The surface that the binder covered on its target, a bacterial Imm33-like domain-containing protein, was made of several strands and their neighbouring loops, with nonpolar side chains lying close to acidic ones. The binder was a helical miniprotein of 67 residues that met this surface with its second and third helices.

Target sequence: MNGISSQQLEVCLRFDAEPLVSPSDMKVGISRNVQDGVVPINGLRHVPVGDTTGWYIWAGEEVSEDSDFFVPLHVAHLADWCPQVIDYLALPPGSRFLLAPGYEDIWFDAAIVHE

Starting binder: LKLPPMSGAAFREFVRLLIQYVRAVREGASQEEVEQAKYQALRQLRKNGAPQQEAFKILRELLAIFR

Structure prediction before any mutation:
Amino acid sequence: MNGISSQQLEVCLRFDAEPLVSPSDMKVGISRNVQDGVVPINGLRHVPVGDTTGWYIWAGEEVSEDSDFFVPLHVAHLADWCPQVIDYLALPPGSRFLLAPGYEDIWFDAAIVHE
Amino acid sequence: LKLPPMSGAAFREFVRLLIQYVRAVREGASQEEVEQAKYQALRQLRKNGAPQQEAFKILRELLAIFR
């Protein structure tokens, strides 16, 4: 089971967030367009269920409702697709990010974890 | 075009950020500078209740008006 890197802990500390590991053998949902140089890179984290970390990651200003917009990807391979998100993966459920060159925004969206 | 409800101070800050974004586009600023200005304006809309995709739509429409 992979732990939480020092870089991931640093992000959590900057945003006063309680870390939750994203194990390398679990999955994220990720859009293929993250490899196309499209900005911004977006992420949001649902509560983990089964073998998913709860992360959904995509590029651009719009998310498609097409059922194959997100594909499953193990965390172990995520750096090959989208290395810029790795340091954010320990942010807890409810976390969202928006990333671009020279820009970082992280916030909590209670609707993601709303009961 | 519908803006989220904002206090007078929040509205003035949004207008300041929007002007920065529009100017960055008009003056041909670097892609990084244009994107930073855009995302700062987006964040202001989001903090005042606009969902992210709606906030992007609002900015696209305002840029088209003022460009």
């Amino acid at each position: 089971m992979n732990g939480i890197s020092s870089q991931q802990l640093e992000v959590c500390l900057r945003f006063d967030a309680e870390p939750l590991v994203s194990p390398s053998d679990m999955k994220v949902g990720i859009s293929r367009n993250v490899q196309d140089g499209v900005v911004p890179i977006n992420g949001l984290r649902h509560v983990p269920v089964g073998d998913t970390t709860g992360w959904y990651i995509w590029a651009g200003e719009e998310v498609s409702e097409d059922s194959d917009f997100f594909v499953p990807l193990h965390v172990a391979h995520l750096a090959d697709w989208c290395p810029q998100v790795i340091d954010y993966l320990a942010l807890p459920p409810g976390s969202r990010f928006l990333l671009a060159p020279g820009y970082e925004d992280i916030w909590f969206d209670a609707a993601i974890v709303h009961e | 075009l519908k803006l989220p409800p904002m206090s007078g101070a929040a509205f003035r800050e949004f207008v300041r950020l929007l002007i920065q974004y529009v100017r960055a586009v008009r003056e041909g600023a670097s892609q990084e500078e244009v994107e930073q200005a855009k995302y700062q304006a987006l964040r202001q809309l989001r903090k005042n209740g606009a969902p992210q995709q709606e906030a992007f739509k609002i900015l696209r429409e305002l840029l088209a008006i003022f460009r």

Nothing was measured at the bench; all structures and effects on binding were computed predictions.

The first candidate had aspartate in place of Glu35, a residue of the binder's second helix that rested against the target's Val39. It was predicted to bind far better and became the running best. The shorter side chain kept its charge but only grazed Val39. Withdrawing a carboxylate from a nonpolar spot may have helped, though the contacts hardly explained so large a gain.

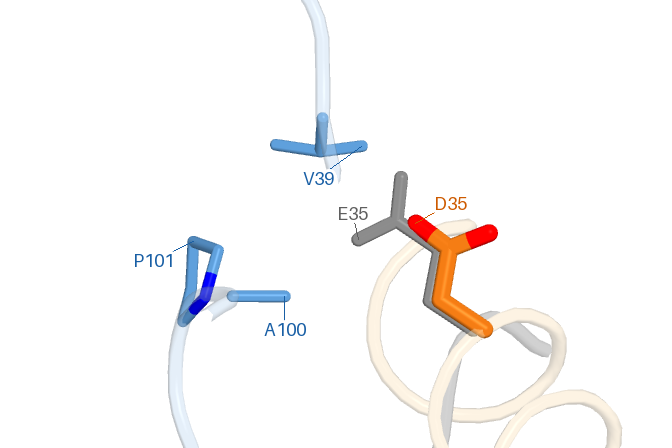
Aspartate in place of Glu35 near the target's Val39, Ala100 and Pro101, with the old side chain gray, the new one orange and target residues blue. Dashes in these pictures mark polar contacts in a single prediction; the text counts only contacts that most of the models share.

Next came leucine in place of Phe56, whose ring reached from the third helix to the target's Pro40 and Glu61. This candidate came out far behind in the prediction. Leucine touched Glu61 but missed Pro40, and amid other shifts the binder's Gln52 lost its hydrogen bond to the target's Asn42. A branched side chain was probably a poor substitute for a flat ring against proline.

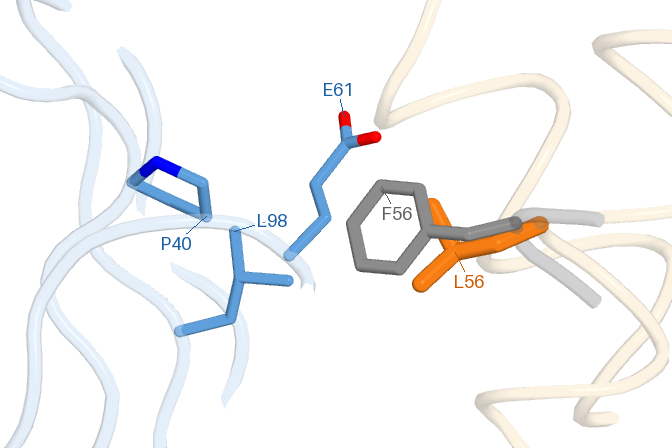
Leucine in place of Phe56, with the target's Pro40, Glu61 and Leu98.

Aspartate in place of Phe56 removed the same ring from the target's Pro40 and Glu61. The result was a far poorer predicted binder, with no reliable placement on the target. Lost nonpolar surface and an acid aimed at Glu61 were plausible causes.

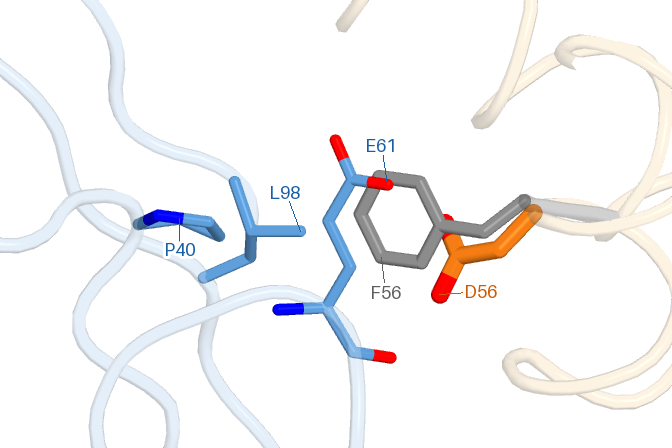
Aspartate in place of Phe56, overlaid on the earlier pose with the target's Pro40, Glu61 and Leu98.

On the second helix, arginine went in place of Gln40, which only brushed the target's Tyr103. The candidate came out ahead in the prediction, and Arg40 joined Asp35 in the running best. Arginine touched Tyr103 just as lightly, but the binder's Gln36 gained a hydrogen bond to the target backbone at Pro101. That bond, or added positive charge near an acidic surface, may have accounted for the gain.

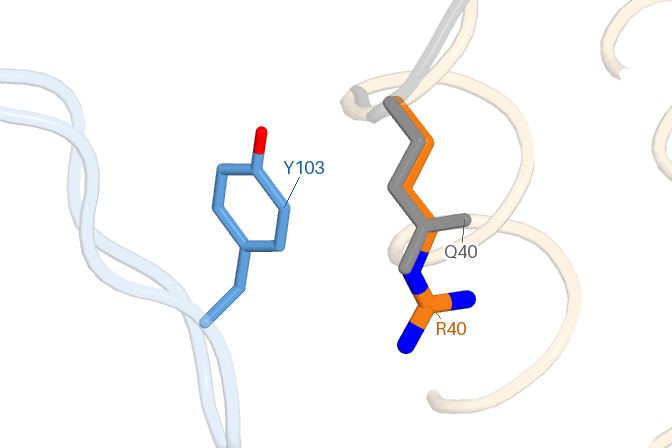
Arginine in place of Gln40, beside the target's Tyr103.

One candidate combined glutamine in place of Leu42, aspartate in place of Arg60 and leucine in place of Phe66. Leu42 had skimmed the target's Leu98, Arg60 had formed salt bridges with its Glu61 and Glu62, and Phe66 had made no lasting contact. The combination was predicted to bind worse. Asp60 sat near the like-charged Glu61, and the binder's Phe56 left the target's Pro40, although Gln52 and Gln53 on the binder found new contacts. Charge reversal was the likeliest cause, but it was not tested alone.

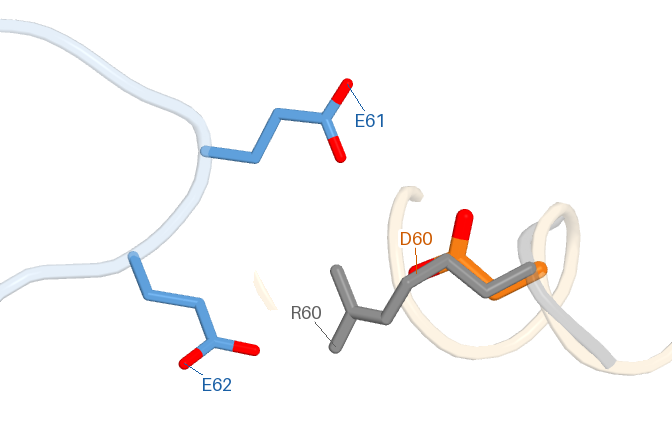
Aspartate in place of Arg60, with the target's Glu61 and Glu62.

Another carried tryptophan in place of Tyr39, valine in place of Gln52 and lysine in place of Arg60. The tyrosine had nestled among the target's Pro40, Leu98, Ala100 and Tyr103, with a backbone hydrogen bond to Tyr103; Gln52 had bonded to Asn42, and Arg60 to both glutamates. In the prediction this set fell far behind. Tryptophan reached the target's Val39 but lost Leu98 and the backbone bond, valine traded the Asn42 bond for contact with the target's Leu98 and Trp107, and lysine held no steady partner. The new packing apparently did not repay the lost polar bonds, though no single edit could be blamed.

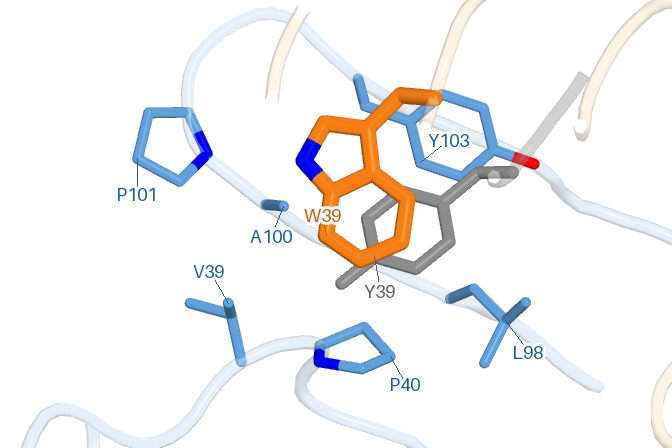
Tryptophan in place of Tyr39, among the target's Val39, Pro40, Leu98, Ala100, Pro101 and Tyr103.

Arginine in place of Lys47 altered a second-helix position with no steady hold on the target. Predicted binding was essentially unchanged, and the running best stood. Arginine found no partner either, so this exchange of positive residues probably left the interface undisturbed.

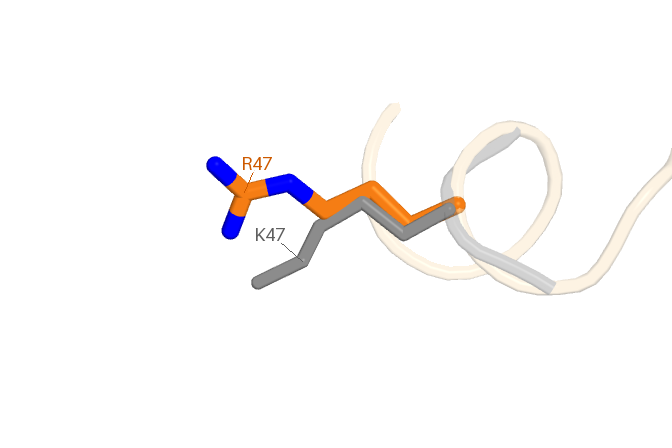
Arginine in place of Lys47, with no target residue near enough to draw.

Tyrosine in place of Phe56 added a hydroxyl to the ring that lay on the target's Pro40 and Glu61. It was predicted to bind far worse. The ring lost Pro40, the binder's Arg60 lost its bridge to Glu61, and hydrogen bonds to the target's Gly102 and Asn42 disappeared. The site seemed unable to take the hydroxyl without shifting the binder.

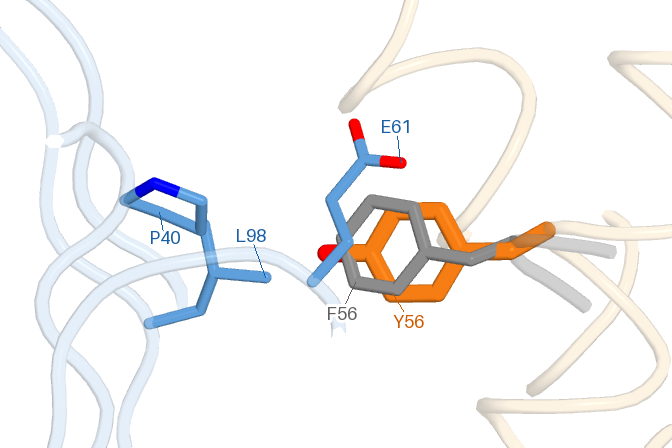
Tyrosine in place of Phe56, with the target's Pro40, Glu61 and Leu98.

Serine was then put in place of Arg43, a second-helix residue that leaned on the target's Asp105 and formed a salt bridge with it. This made a poorer predicted binder. Serine hydrogen-bonded to Asp105, while the binder's Gln36 let go of the target's Gly102 and Tyr103. A short, neutral side chain presumably could not match arginine's reach and charge.

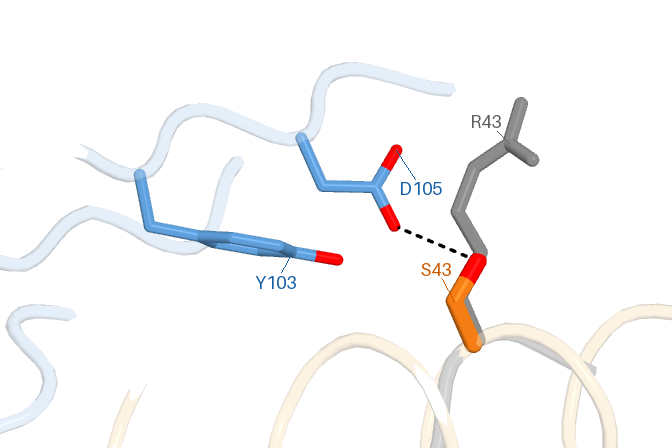
Serine in place of Arg43, with the target's Tyr103 and Asp105.

Three edits came together on the third helix: asparagine in place of Gln52, alanine in place of Leu59 and arginine in place of Leu63. Only Gln52 had a steady target partner, Asn42. The candidate came out far behind in the prediction, and no dependable complex emerged. The shorter amide may have missed Asn42, or the leucines may have supported the binder's own fold; the effects could not be separated.

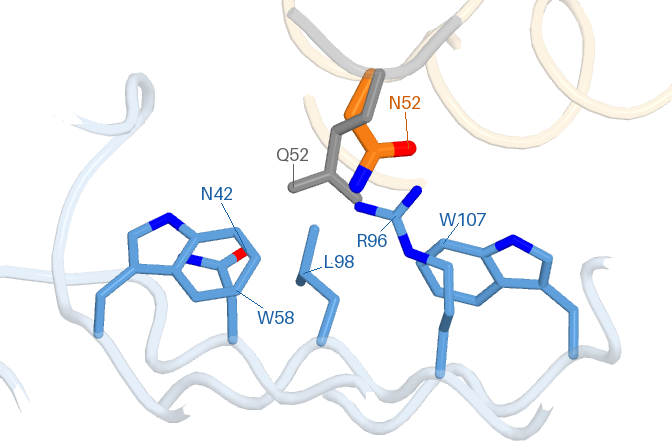
Asparagine in place of Gln52, with the target's Asn42, Trp58, Arg96, Leu98 and Trp107.

Asparagine in place of Arg43 again replaced a salt-bridge partner of the target's Asp105. Predicted binding was far worse than for the running best. Like serine, asparagine hydrogen-bonded to Asp105, and the binder's Gln36 lost the target's Gly102 and Tyr103. This too suggested a preference for a long, positive side chain, though the contacts did not explain the larger penalty.

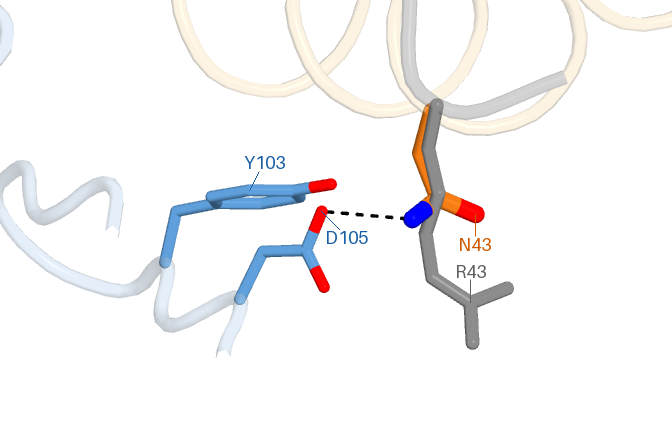
Asparagine in place of Arg43, with the target's Tyr103 and Asp105.

The following candidate had methionine in place of Gln36, phenylalanine in place of Gln53 and proline in place of Phe56. Gln36 had bonded to the target backbone at Pro101 and Gly102 and touched Tyr103, Gln53 had bonded to the backbone of Glu61, and Phe56 had covered Pro40 and Glu61. It was a far poorer predicted binder and could not be placed with confidence. Proline probably strained the third helix besides removing the ring, but the other edits also took away hydrogen-bonding groups.

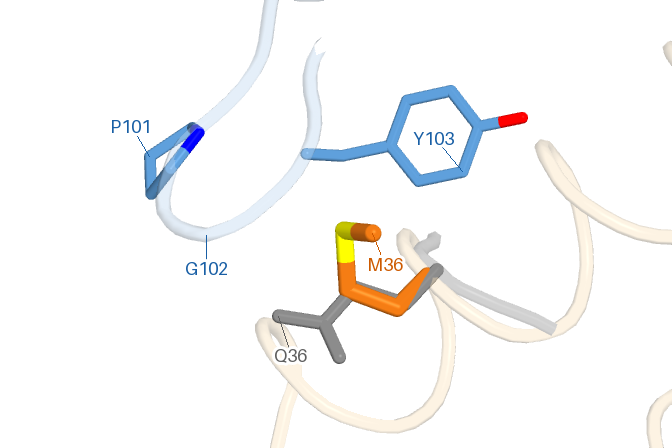
Methionine in place of Gln36, overlaid on the earlier pose with the target's Pro101, Gly102 and Tyr103.

Phenylalanine in place of Gln36, on its own, replaced the amide that engaged the target's Pro101, Gly102 and Tyr103. It came out about level in the prediction and was not carried forward. The ring lay against Tyr103 without either hydrogen bond, so aromatic packing may have made up for their loss.

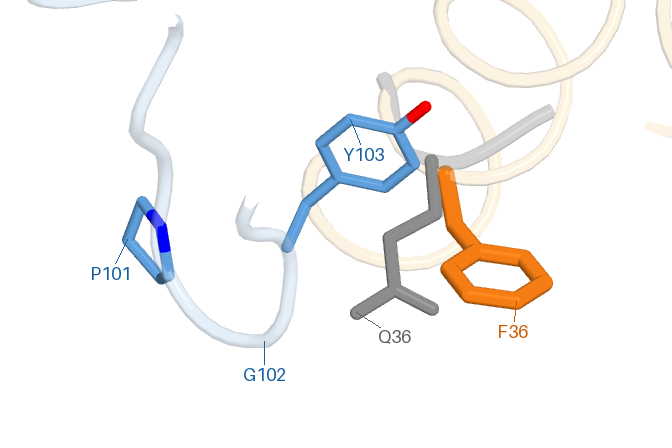
Phenylalanine in place of Gln36, with the target's Pro101, Gly102 and Tyr103.

With methionine in place of Arg60, a long neutral side chain replaced the partner of the target's Glu61 and Glu62. The candidate was predicted to bind far worse. Methionine made no lasting contact, and the binder's Phe56 and Gln36 slipped off the target's Pro40 and Tyr103, respectively. The salt bridges therefore seemed to help seat other parts of the interface.

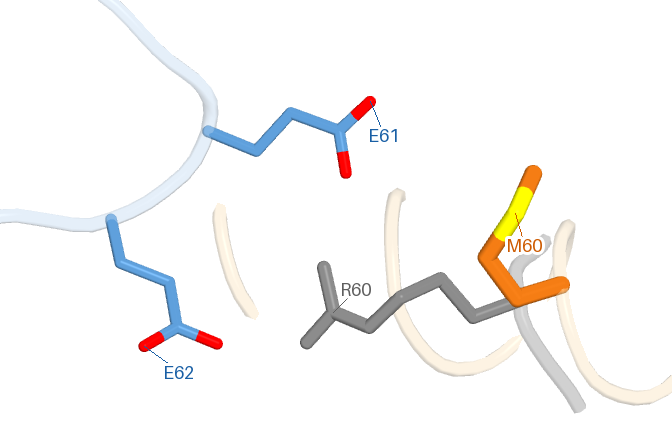
Methionine in place of Arg60, with the target's Glu61 and Glu62.

Glycine in place of Ile19 on the first helix came with arginine in place of Lys47 and glutamine in place of Arg67 at the chain's end. None of the old residues touched the target steadily. The candidate was a better predicted binder, and all three edits entered the running best. The new residues also made no steady contact, and the binder's Arg43 lost its salt bridge while still resting on the target's Asp105. The contacts did not explain the gain, and Arg47 alone had made little difference.

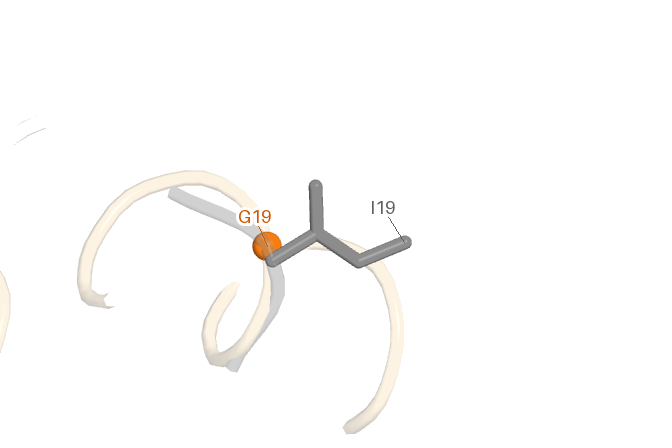
Glycine in place of Ile19, with no target residue near enough to draw.

To this design were added glutamate in place of Gln36, methionine in place of Tyr39 and alanine in place of Gln53. Gln36 had held the target from Pro101 to Tyr103, Tyr39 had covered its nonpolar patch, and Gln53 now lay against its Val63. The prediction put this candidate far behind. Glutamate only grazed Pro101 and Gly102, methionine kept the backbone bond but lost the target's Ala100, and alanine had no steady partner. Despite new contacts elsewhere, each loss may have contributed; a carboxylate, unlike an amide, cannot donate hydrogen bonds to backbone carbonyls.

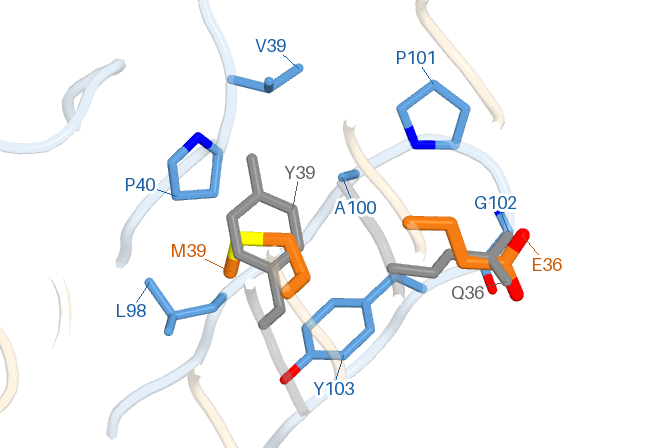
Methionine in place of Tyr39 and glutamate in place of Gln36, with the target's Val39, Pro40, Leu98 and Ala100 through Tyr103.

Leucine in place of Phe56 was tried again on the updated running best, where the ring still met the target's Pro40 and Glu61. Once more it was predicted to bind far worse. Leucine missed Pro40, and the binder's Gln52 and Arg60 lost their bonds to the target's Asn42 and Glu61, respectively. New hydrogen bonds to Glu61 from the binder's Tyr39 and Gln53 apparently could not compensate.

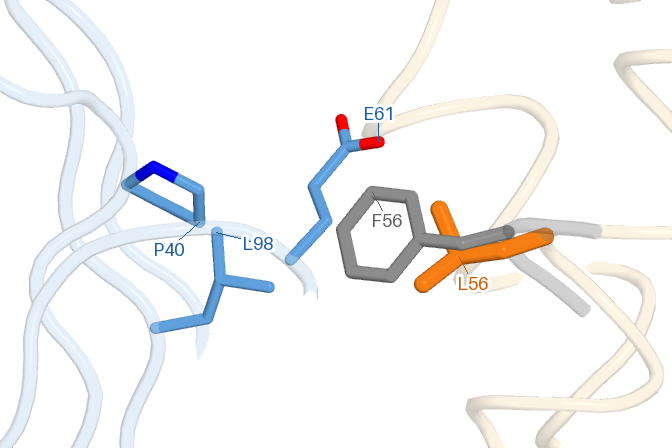
Leucine in place of Phe56, beside the target's Pro40, Glu61 and Leu98.

The best design overall carried Gly19, Asp35, Arg40, Arg47 and Gln67. It was predicted to bind far better than the start, with a confidently modelled interface.

Final binder: LKLPPMSGAAFREFVRLLGQYVRAVREGASQEEVDQAKYRALRQLRRNGAPQQEAFKILRELLAIFQ

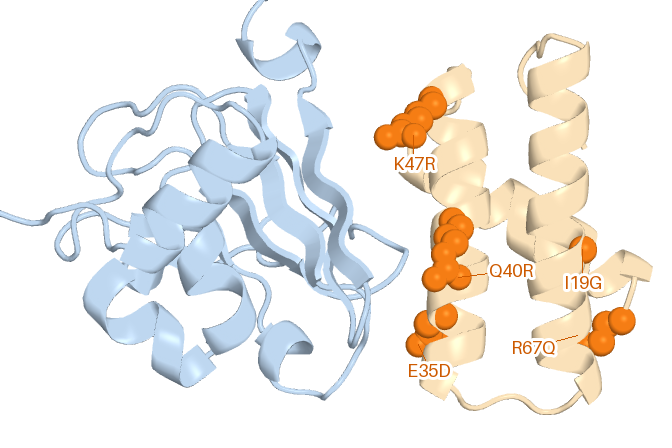
The whole final complex, with the target pale blue, the binder pale orange and side chains that differ from the start as orange spheres.

The predictions favored a binder with aromatic packing flanked by positive charge. The clearest preferences were phenylalanine at binder position 56, against the target's Pro40, and arginines at 60 and 43, facing its Glu61–Glu62 pair and Asp105. The binder's Tyr39 on the nonpolar patch and Gln52 at the target's Asn42 also appeared valuable, though they were changed only in combinations. Its Lys38 and Arg46 formed further salt bridges but were never varied. Aspartate was favored over glutamate at 35 and arginine over glutamine at 40, while 36 accepted either glutamine or phenylalanine. The predictions argued against a smaller, charged or hydroxyl-bearing side chain at 56, a short neutral one at 43, and a neutral or acidic one at 60, where even lysine, tried alongside other edits, did not keep the salt bridges.